# Fitting an antibody to a glycine loop on polynucleotide kinase

A glycine in a surface loop was the most distinctive residue of this site on polynucleotide kinase. Having no side chain, glycine leaves its backbone open to hydrogen bonds and close packing. Around it lay a hydrophobic stretch of helix and several glutamates.

Target sequence: MSGWIGVDLDGTLARYDRWRGPEHIGEPIKPMLERVKSWLMQGQEVRIFTARASIPEYIPHVERWLEKNGLAGLEITNVKDFRMIELWDDRCVQVMTNKGQPIRTKGLWRDNLRKLLVKL

The binder was an antibody Fv with these starting chains: VH: EVQLVESGGGLVQPGGSLRLSCAASGFLIFLLSMNWVRQAPGKGLEWVGEIKSRKEGGTTHYAESVKGRFTISRDDSKNSLYLQMNSLKTEDTAVYYCARLDNRWSPNLKILTGFDPWGQGTTVTVSS VL: DIVMTQTPLSLSVTPGQPASISCKSSQSLLYNGVYNLLNWVLQKPGQSPQRLIYEASKRASGVPDRFSGSGSGTDFTLKISRVEAEDVGVYYCMQSLGPATFGQGTKLEIK

In silico complex, binder last:
Amino acid sequence: MSGWIGVDLDGTLARYDRWRGPEHIGEPIKPMLERVKSWLMQGQEVRIFTARASIPEYIPHVERWLEKNGLAGLEITNVKDFRMIELWDDRCVQVMTNKGQPIRTKGLWRDNLRKLLVKL
Amino acid sequence: EVQLVESGGGLVQPGGSLRLSCAASGFLIFLLSMNWVRQAPGKGLEWVGEIKSRKEGGTTHYAESVKGRFTISRDDSKNSLYLQMNSLKTEDTAVYYCARLDNRWSPNLKILTGFDPWGQGTTVTVSS
Amino acid sequence: DIVMTQTPLSLSVTPGQPASISCKSSQSLLYNGVYNLLNWVLQKPGQSPQRLIYEASKRASGVPDRFSGSGSGTDFTLKISRVEAEDVGVYYCMQSLGPATFGQGTKLEIK
Repeated sequence: MSGWIGVDLDGTLARYDRWRGPEHIGEPIKPMLERVKSWLMQGQEVRIFTARASIPEYIPHVERWLEKNGLAGLEITNVKDFRMIELWDDRCVQVMTNKGQPIRTKGLWRDNLRKLLVKL
Repeated sequence: EVQLVESGGGLVQPGGSLRLSCAASGFLIFLLSMNWVRQAPGKGLEWVGEIKSRKEGGTTHYAESVKGRFTISRDDSKNSLYLQMNSLKTEDTAVYYCARLDNRWSPNLKILTGFDPWGQGTTVTVSS
Repeated sequence: DIVMTQTPLSLSVTPGQPASISCKSSQSLLYNGVYNLLNWVLQKPGQSPQRLIYEASKRASGVPDRFSGSGSGTDFTLKISRVEAEDVGVYYCMQSLGPATFGQGTKLEIK
């Protein structure tokens, strides 16, 4: 595994309920923060993969958040390249290789979870 | 908070050896370049050397005045930076600072933003 | 090595008056054609150095707006619009394009 893991910010690494401007990033989601730190200690390359990186003026806010949470210096990007090996994102669906089919966790479970999160 | 704390300074005779330590907290030391900078009594700041981030291969570079005598290393598990000083000379007498070489990101580009933070320094005196 | 030359080496200023420090590098400090990797560092008496300015003109967090940096390529200037007693210390320019090198320092004193 000689590549990098992309980790989304809002909703994956930081709590997110709605957009509150570029200066606001939610509290760290501790299980995910500790997972990222564990990967880094093991020698795994990690990059913050966030839509906020599409606007250069937003990047300093992400950097301040990373420093506050012990991750100063970690790369911030919104560009996928050939070395990305995994993406961790609360808004993604894994598909079966060459099949065009989502990996089924439970048909009703996925639909019901989405409905539940919207109501909350 | 982000902090660097040096230790290990003291009095040593010319030709002797000494090992300095720098303990980092509030960040992961291997994500950035770490540097040693020294200041002789009454003199200016002099860069001693660096160890690059893990992603950059962890390579070391030294000022010509210390090359071959000083070795920088890093212990990622202890989040600590070290300076091994051998064959010490009286001109090595100085306060030694560790410093993090900070950066910011522009999309696809790492931009170096100088040293922050600096440690409090540890004093090395090389005298007979 | 990139040689950094500061002038003056010593500066004595009446409180409330401006101060200006020049720094010249032996080669261009432009990175990627855009970013001037020139820093200013302040060392107050009895203290560790602290970052003051980066990228020639950007103030570090907590640095008062009476400090301003300018310049490009090989010629850079630090200005203090109105010197205060707390500004005493030694000011260093430093390049971060290659392995770091410092100017000789400029000692600022109050008359």

All structures and binding outcomes here were predicted by modeling, and none was measured. Residues are numbered sequentially along each chain.

In the starting model, the glycine, target G73, lay against heavy-chain L32 of CDR-H1. Heavy-chain L28 and F30 covered target L40, with F30 also reaching target M41, while heavy-chain L31 met target L71. From CDR-H3, heavy-chain W105 hydrogen-bonded to the backbone of target G73 and L74, rested on target L74 and E75, and bonded to target E63 through its own backbone. Salt bridges joined heavy-chain K55 to target E45 and E75, and heavy-chain R100 to target E67.

Each variant was compared with the working design, the highest-ranked sequence up to that point.

## Heavy-chain L32→F

Heavy-chain L32→F ranked lower than the starting design. Leucine had touched target G73, and the larger ring extended that contact to target A72, but neighboring heavy-chain L31 lost its packing against target L71. The ring may have shifted CDR-H1 in a way that the added surface did not repay.

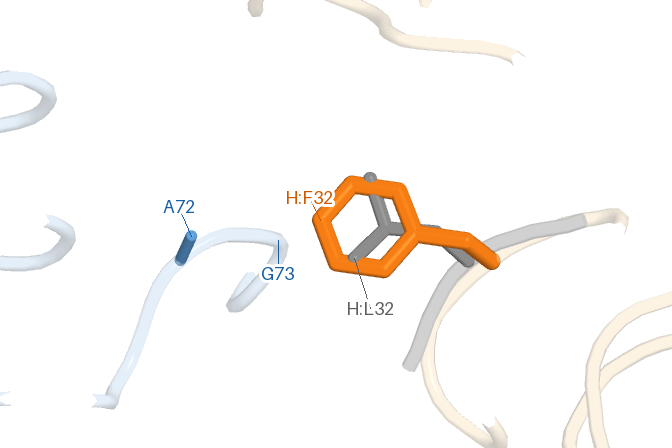
Heavy-chain L32→F is shown beside target A72 and G73, with the old side chain gray, the new one orange and target residues blue. In every panel, a dashed line is a polar contact in that particular model; some don't hold up in repeat predictions, and the text doesn't count them.

## Heavy-chain L31→Y

With heavy-chain L31→Y, the antibody was far less likely to bind, by the model. Leucine had rested against target L71, whereas the tyrosine variant could not be placed reliably. A long ring with a polar tip may have been too bulky for this spot.

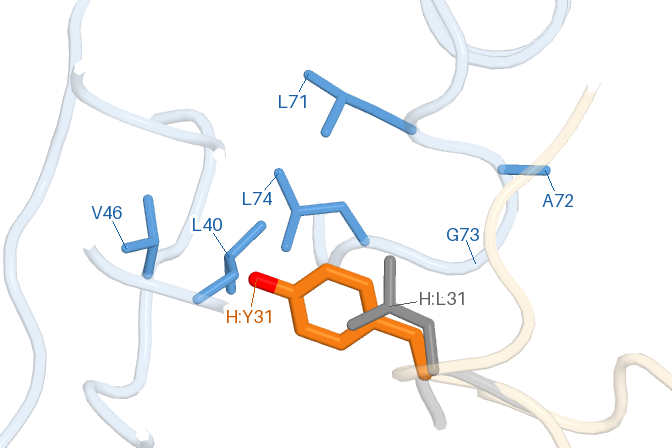
Heavy-chain L31→Y is overlaid on the earlier design's pose, near target L40, V46, L71 and L74.

## Heavy-chain L31→T

A smaller replacement, heavy-chain L31→T, was expected to hurt greatly. Again no dependable pose emerged. Threonine is shorter and more polar than leucine and branches next to the backbone. Together with the tyrosine result, this suggested that the position suited a medium-sized nonpolar side chain.

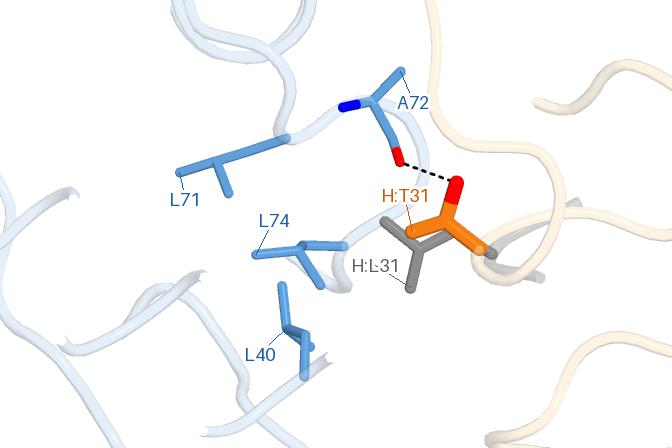
Heavy-chain L31→T appears with target L40, L71, A72 and L74.

## Heavy-chain L32→N, N103→Q, W105→V and N108→W

The combination of heavy-chain L32→N, N103→Q, W105→V and N108→W ranked far lower, and its placement was uncertain. The original CDR-H3 asparagines had only grazed the target, while heavy-chain L32 and W105 had engaged the glycine loop directly. Valine has neither tryptophan's broad face nor its ring NH, making it a plausible cause, though its effect was not isolated.

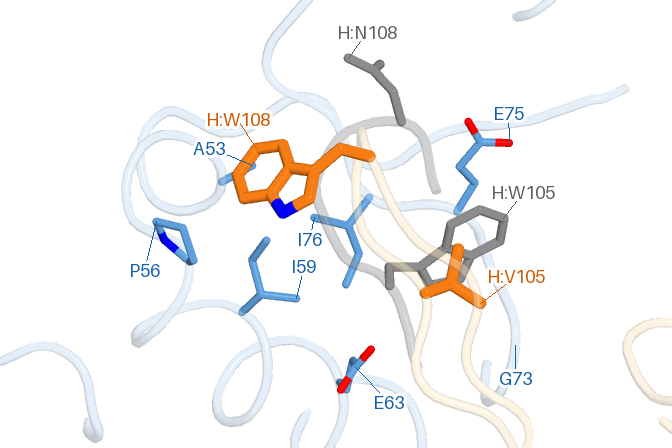
Heavy-chain W105→V and N108→W are shown near target I59, E63, G73, E75 and I76.

## Heavy-chain F27→W, L31→I, R54→H and R104→Y

Together, heavy-chain F27→W, L31→I, R54→H and R104→Y were predicted to destabilize the complex severely. No trustworthy new contacts could be read. In CDR-H2, heavy-chain R54 had hydrogen-bonded to the backbone of target L40 and leaned on target G43, a reach that histidine might lack. Isoleucine also changed the shape at sensitive heavy-chain position 31. The other replaced residues had been peripheral.

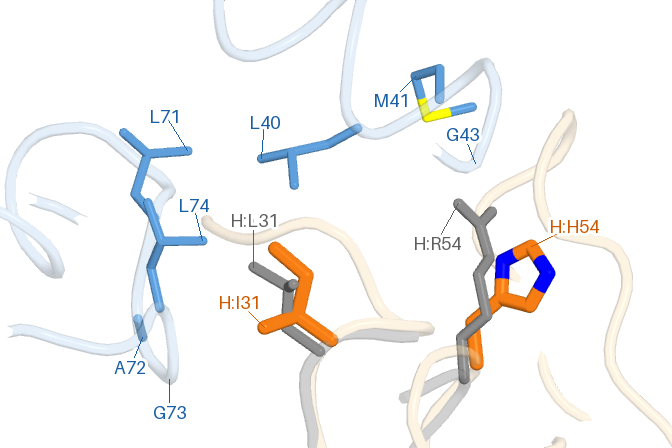
Heavy-chain L31→I and R54→H are superimposed on the earlier design's pose, with target L40, G43 and L71.

## Heavy-chain L28→F

Heavy-chain L28→F was predicted to stabilize the complex. Leucine at this CDR-H1 position had reached only target L40, but phenylalanine spread across target K37, L40 and M41. A broad ring can cover both hydrophobic side chains and the hydrocarbon stem of a lysine, which probably explained the gain. Heavy-chain L31 lost its contact with target L71 here too, so that particular contact appeared dispensable. This variant became the working design.

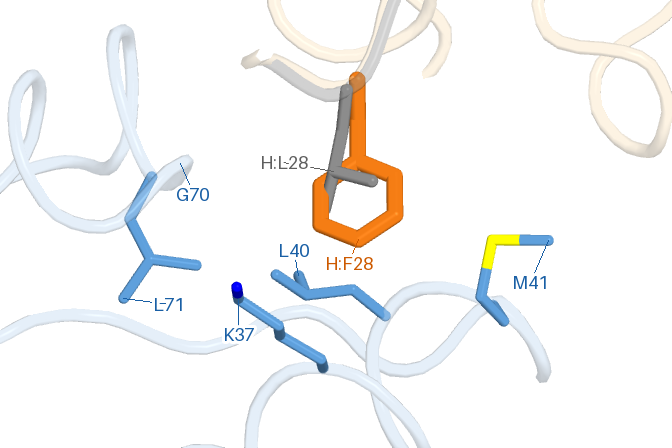
Heavy-chain L28→F is drawn with target K37, L40 and M41.

## Heavy-chain I29→S, L32→F and N103→F, with light-chain P99→L

The variant carrying heavy-chain I29→S, L32→F and N103→F plus light-chain P99→L ranked higher. Heavy-chain F32 again covered target A72 and G73, and heavy-chain F103 settled against target G73, which asparagine had only brushed. Flat rings can lie close to a glycine backbone, offering a likely explanation. The other two positions had no lasting target contact before or after.

Heavy-chain L32→F had ranked lower alone in the starting design, so either its effect depended on its neighbors or the other substitutions outweighed it. All four were carried forward, with no individual credit established.

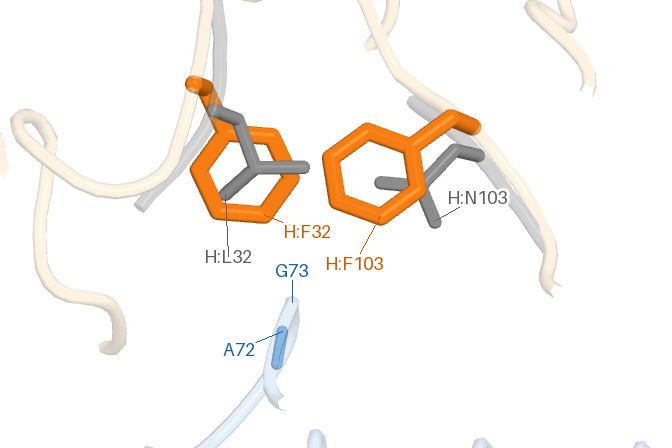
Heavy-chain L32→F and N103→F appear beside target A72 and G73.

## Heavy-chain N108→P

By the model, heavy-chain N108→P made the antibody more likely to bind. Neither residue at this CDR-H3 position held a target contact, but heavy-chain W105 regained its hydrogen bond to the backbone of target G73, which had lapsed in the working design. Proline restricts backbone motion and may have steadied the loop around the tryptophan. The substitution was kept.

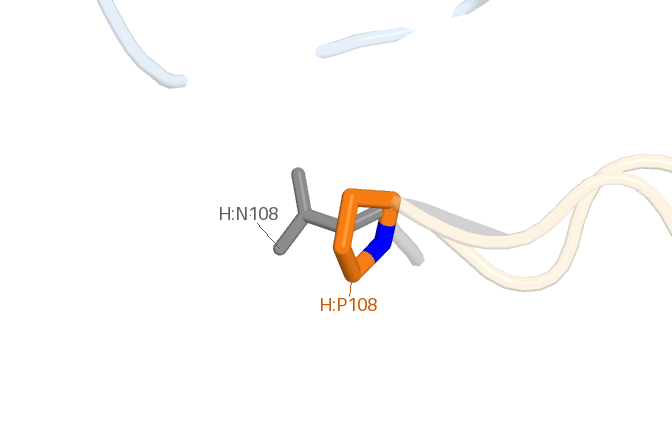
Heavy-chain N108→P is shown with no target residue close enough to draw.

## Heavy-chain F32→D

A large drop in rank followed heavy-chain F32→D. Aspartate gave up the ring's packing against target A72 and G73, and heavy-chain W105 lost its bond to that glycine. New packing elsewhere, including heavy-chain L31 on target L74 and heavy-chain W105 on target I76, did not compensate. A carboxylate is costly to remove from water, and this uncharged stretch of loop probably offered little in return.

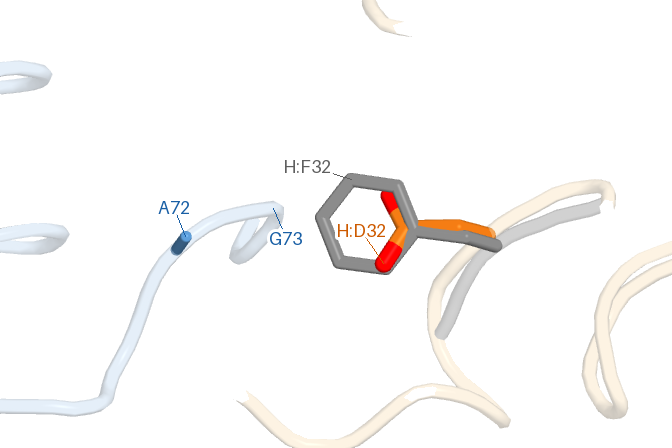
Heavy-chain F32→D is drawn next to target A72 and G73.

## Heavy-chain K55→L, R100→Y, R104→L and W105→Y

Heavy-chain K55→L, R100→Y, R104→L and W105→Y were jointly expected to hurt badly. The model found no convincing arrangement for the complex. The set removed three positive charges, including the partners of target E45, E75 and E67, and replaced the tryptophan at the glycine loop. Poorer charge matching with this acidic surface was a reasonable explanation, but could not be separated from the ring change.

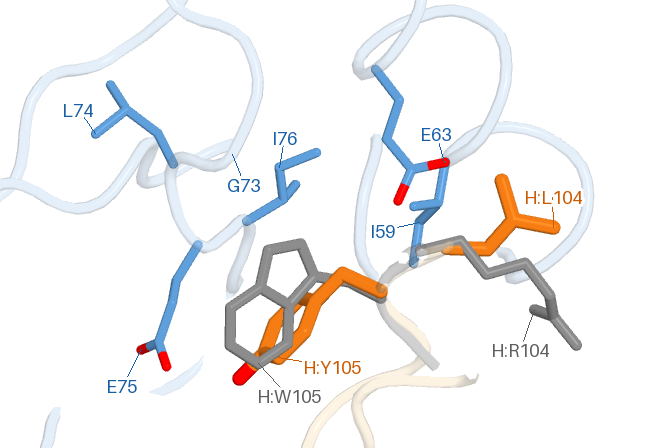
Heavy-chain W105→Y and R104→L appear with target E63, G73, L74 and E75.

## Heavy-chain P107→E

The model predicted that heavy-chain P107→E would destabilize the complex. Proline in CDR-H3 had made a nonpolar contact with target I59, whereas glutamate sat near the like charge of target E75. Heavy-chain D116 also came close to target E67, heavy-chain K55 lost its packing against target E45, and the bond from heavy-chain W105 to target G73 disappeared. Repulsion and lost packing probably both contributed.

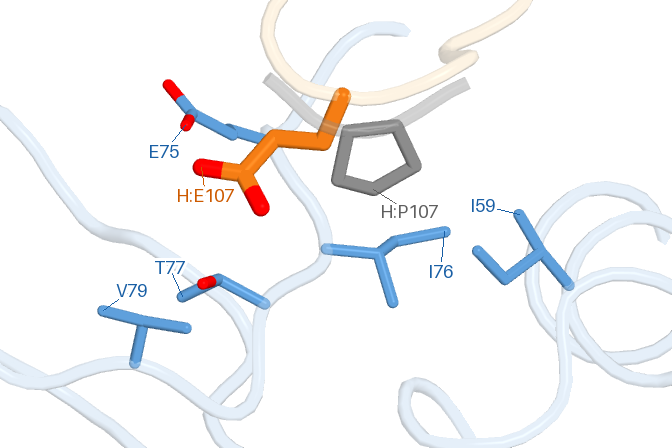
Heavy-chain P107→E is shown among target I59, E75, I76, T77 and V79.

## Heavy-chain F30→L, L31→Y, F32→Y and R54→S

Binding was far less likely, by the model, with heavy-chain F30→L, L31→Y, F32→Y and R54→S. The pose was too uncertain to interpret. These changes altered the rings facing target L40, M41, A72 and G73 and removed the arginine that bonded to the helix backbone. Heavy-chain L31→Y had already been very unfavorable alone and may have been so again, although the leucine now only skimmed target A72 and L74.

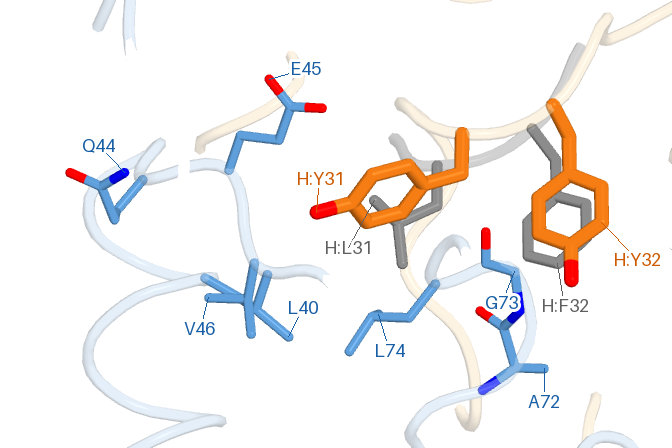
Heavy-chain L31→Y and F32→Y are drawn with target L40, V46, A72, G73 and L74.

## Heavy-chain F30→N, F103→I, P107→G and P108→H

Heavy-chain F30→N, F103→I, P107→G and P108→H together ranked lower than the working design. Asparagine traded packing against target L40 and M41 for a hydrogen bond to the L40 backbone, while heavy-chain R54 moved its bond to the backbone of target Q42. Isoleucine still touched target G73, glycine lost target I59, and histidine gained a hydrogen bond to target E75. The new polar contacts apparently did not repay the loss of nonpolar surface or of proline stiffness.

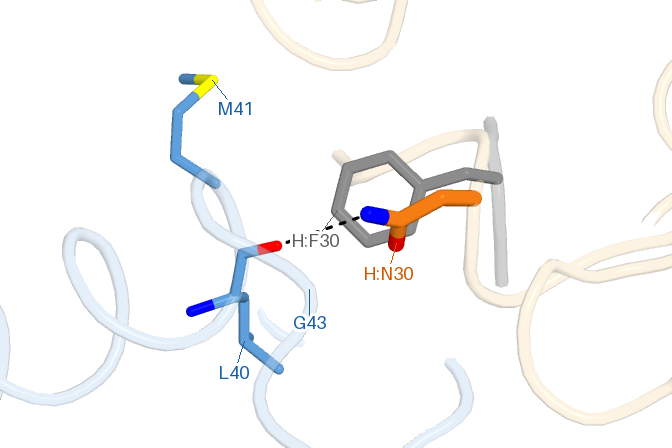
Heavy-chain F30→N, from the combined variant, appears with target L40, M41 and G43.

## Heavy-chain F30→N

On its own, heavy-chain F30→N was expected to hurt. In place of the ring's packing against target L40 and M41, asparagine made only glancing contact with target L40 and G43. Hydrogen bonds from heavy-chain R54 to target L40 and from heavy-chain W105 to target G73 were also lost. This isolated change suggested that the ring both covered the hydrophobic patch and helped position other contacts.

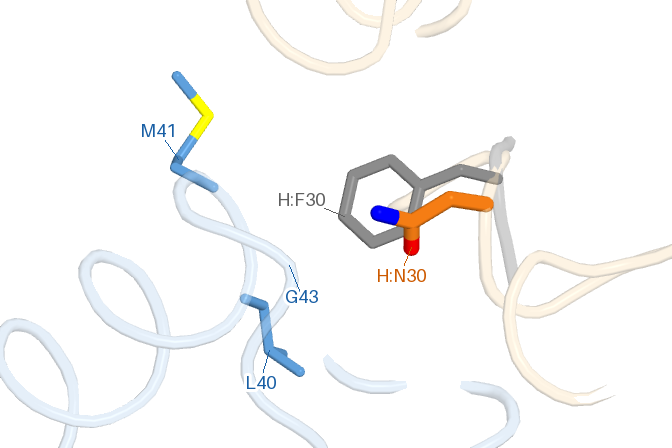
The single substitution heavy-chain F30→N is shown beside target L40, M41 and G43.

## Heavy-chain F27→M, F32→L, K55→Y and F103→S

Strong destabilization was predicted for heavy-chain F27→M, F32→L, K55→Y and F103→S. Methionine remained peripheral. Leucine kept target G73 but lost target A72, and serine made no lasting contact. Tyrosine lay against target L40 and E45 but could not reproduce lysine's salt bridges to target E45 and E75. Thinner cover on the glycine loop and lost charge pairing were both plausible causes, despite added packing by heavy-chain L31.

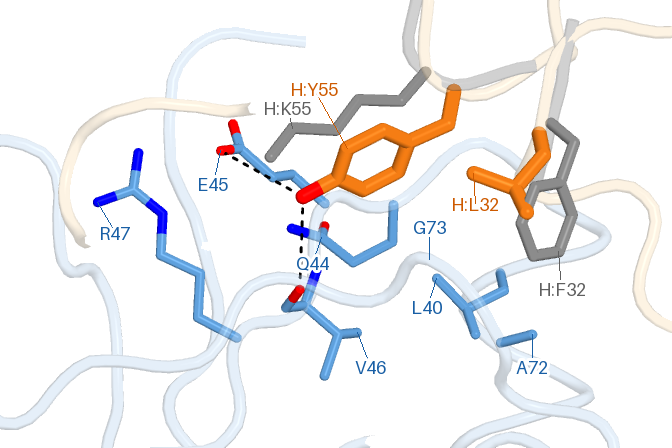
Heavy-chain K55→Y and F32→L are shown near target L40, E45, A72 and G73, with the old binder laid onto the new pose.

## Heavy-chain F30→W, K55→Y, R100→K and W105→Y

The variant with heavy-chain F30→W, K55→Y, R100→K and W105→Y ranked much lower. Heavy-chain W30 retained target M41 but lost target L40, and heavy-chain Y55 touched target E45 without a salt bridge. Heavy-chain K100, though still positive, no longer paired with target E67. Heavy-chain Y105 kept the packing against target L74 and E75 and the bond to target E63, but lacked the hydrogen bonds to the loop backbone. No single cause was isolated, yet even chemically similar replacements had failed to preserve specific contacts.

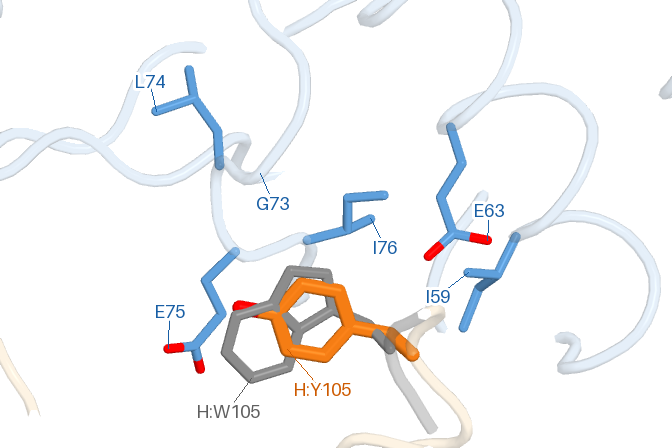
Heavy-chain W105→Y is drawn with target E63, G73, L74 and E75.

## Heavy-chain S29→I, with light-chain Y31→W, N32→K and V34→T

Heavy-chain S29→I with light-chain Y31→W, N32→K and V34→T left the ranking essentially unchanged. None of these CDR-H1 and CDR-L1 positions engaged the target consistently before or after. The result suggested that the earlier serine substitution had mattered little, although offsetting effects were possible. The working design was retained.

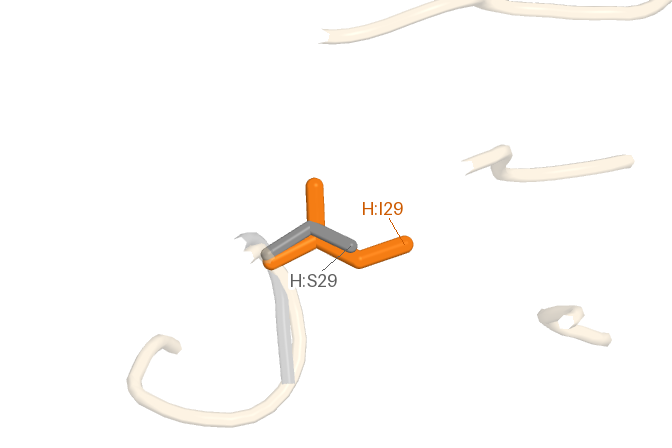
Heavy-chain S29→I appears with no target residue near enough to include.

## The final design

The best design carried heavy-chain L28→F, I29→S, L32→F, N103→F and N108→P, plus light-chain P99→L. It ranked far higher than the starting antibody.

Final sequences: VH: EVQLVESGGGLVQPGGSLRLSCAASGFFSFLFSMNWVRQAPGKGLEWVGEIKSRKEGGTTHYAESVKGRFTISRDDSKNSLYLQMNSLKTEDTAVYYCARLDFRWSPPLKILTGFDPWGQGTTVTVSS VL: DIVMTQTPLSLSVTPGQPASISCKSSQSLLYNGVYNLLNWVLQKPGQSPQRLIYEASKRASGVPDRFSGSGSGTDFTLKISRVEAEDVGVYYCMQSLGLATFGQGTKLEIK

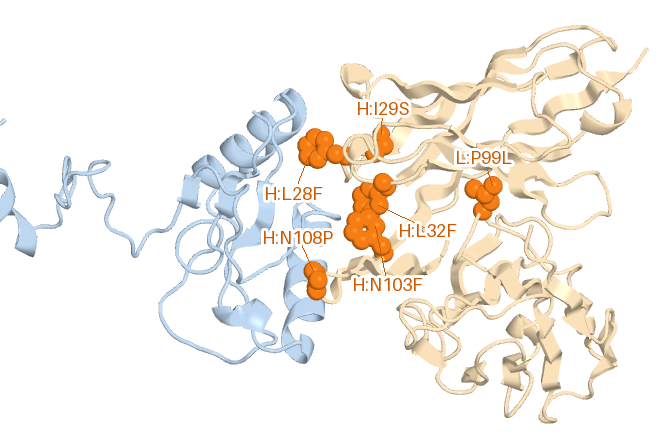
The whole final complex is shown with the target pale blue, the binder pale orange and side chains that differ from the start as orange spheres.

## What this target wanted from a binder

The predictions favored an interface carried by the heavy chain. Phenylalanines at heavy-chain positions 28 and 30 covered the target helix around L40 and M41, and single substitutions supported each. Heavy-chain F32 and F103 covered the target loop at G73, although their benefit appeared only within a larger set of changes. Leucine was preferred to tyrosine or threonine at heavy-chain position 31.

In CDR-H3, the favored arrangement had heavy-chain W105 bonded to the target loop backbone, heavy-chain P107 against target I59, and heavy-chain P108 probably supporting the loop's shape. Heavy-chain K55 and R100 supplied positive partners for target E45, E75 and E67, while heavy-chain R54 reached the backbone of target L40. Support for keeping the tryptophan and these basic residues came only from combined substitutions.

The predictions disfavored acidic side chains at heavy-chain positions 32 and 107, a small polar residue at heavy-chain position 30, and combinations that gave up the salt bridges or the tryptophan's hydrogen bonds.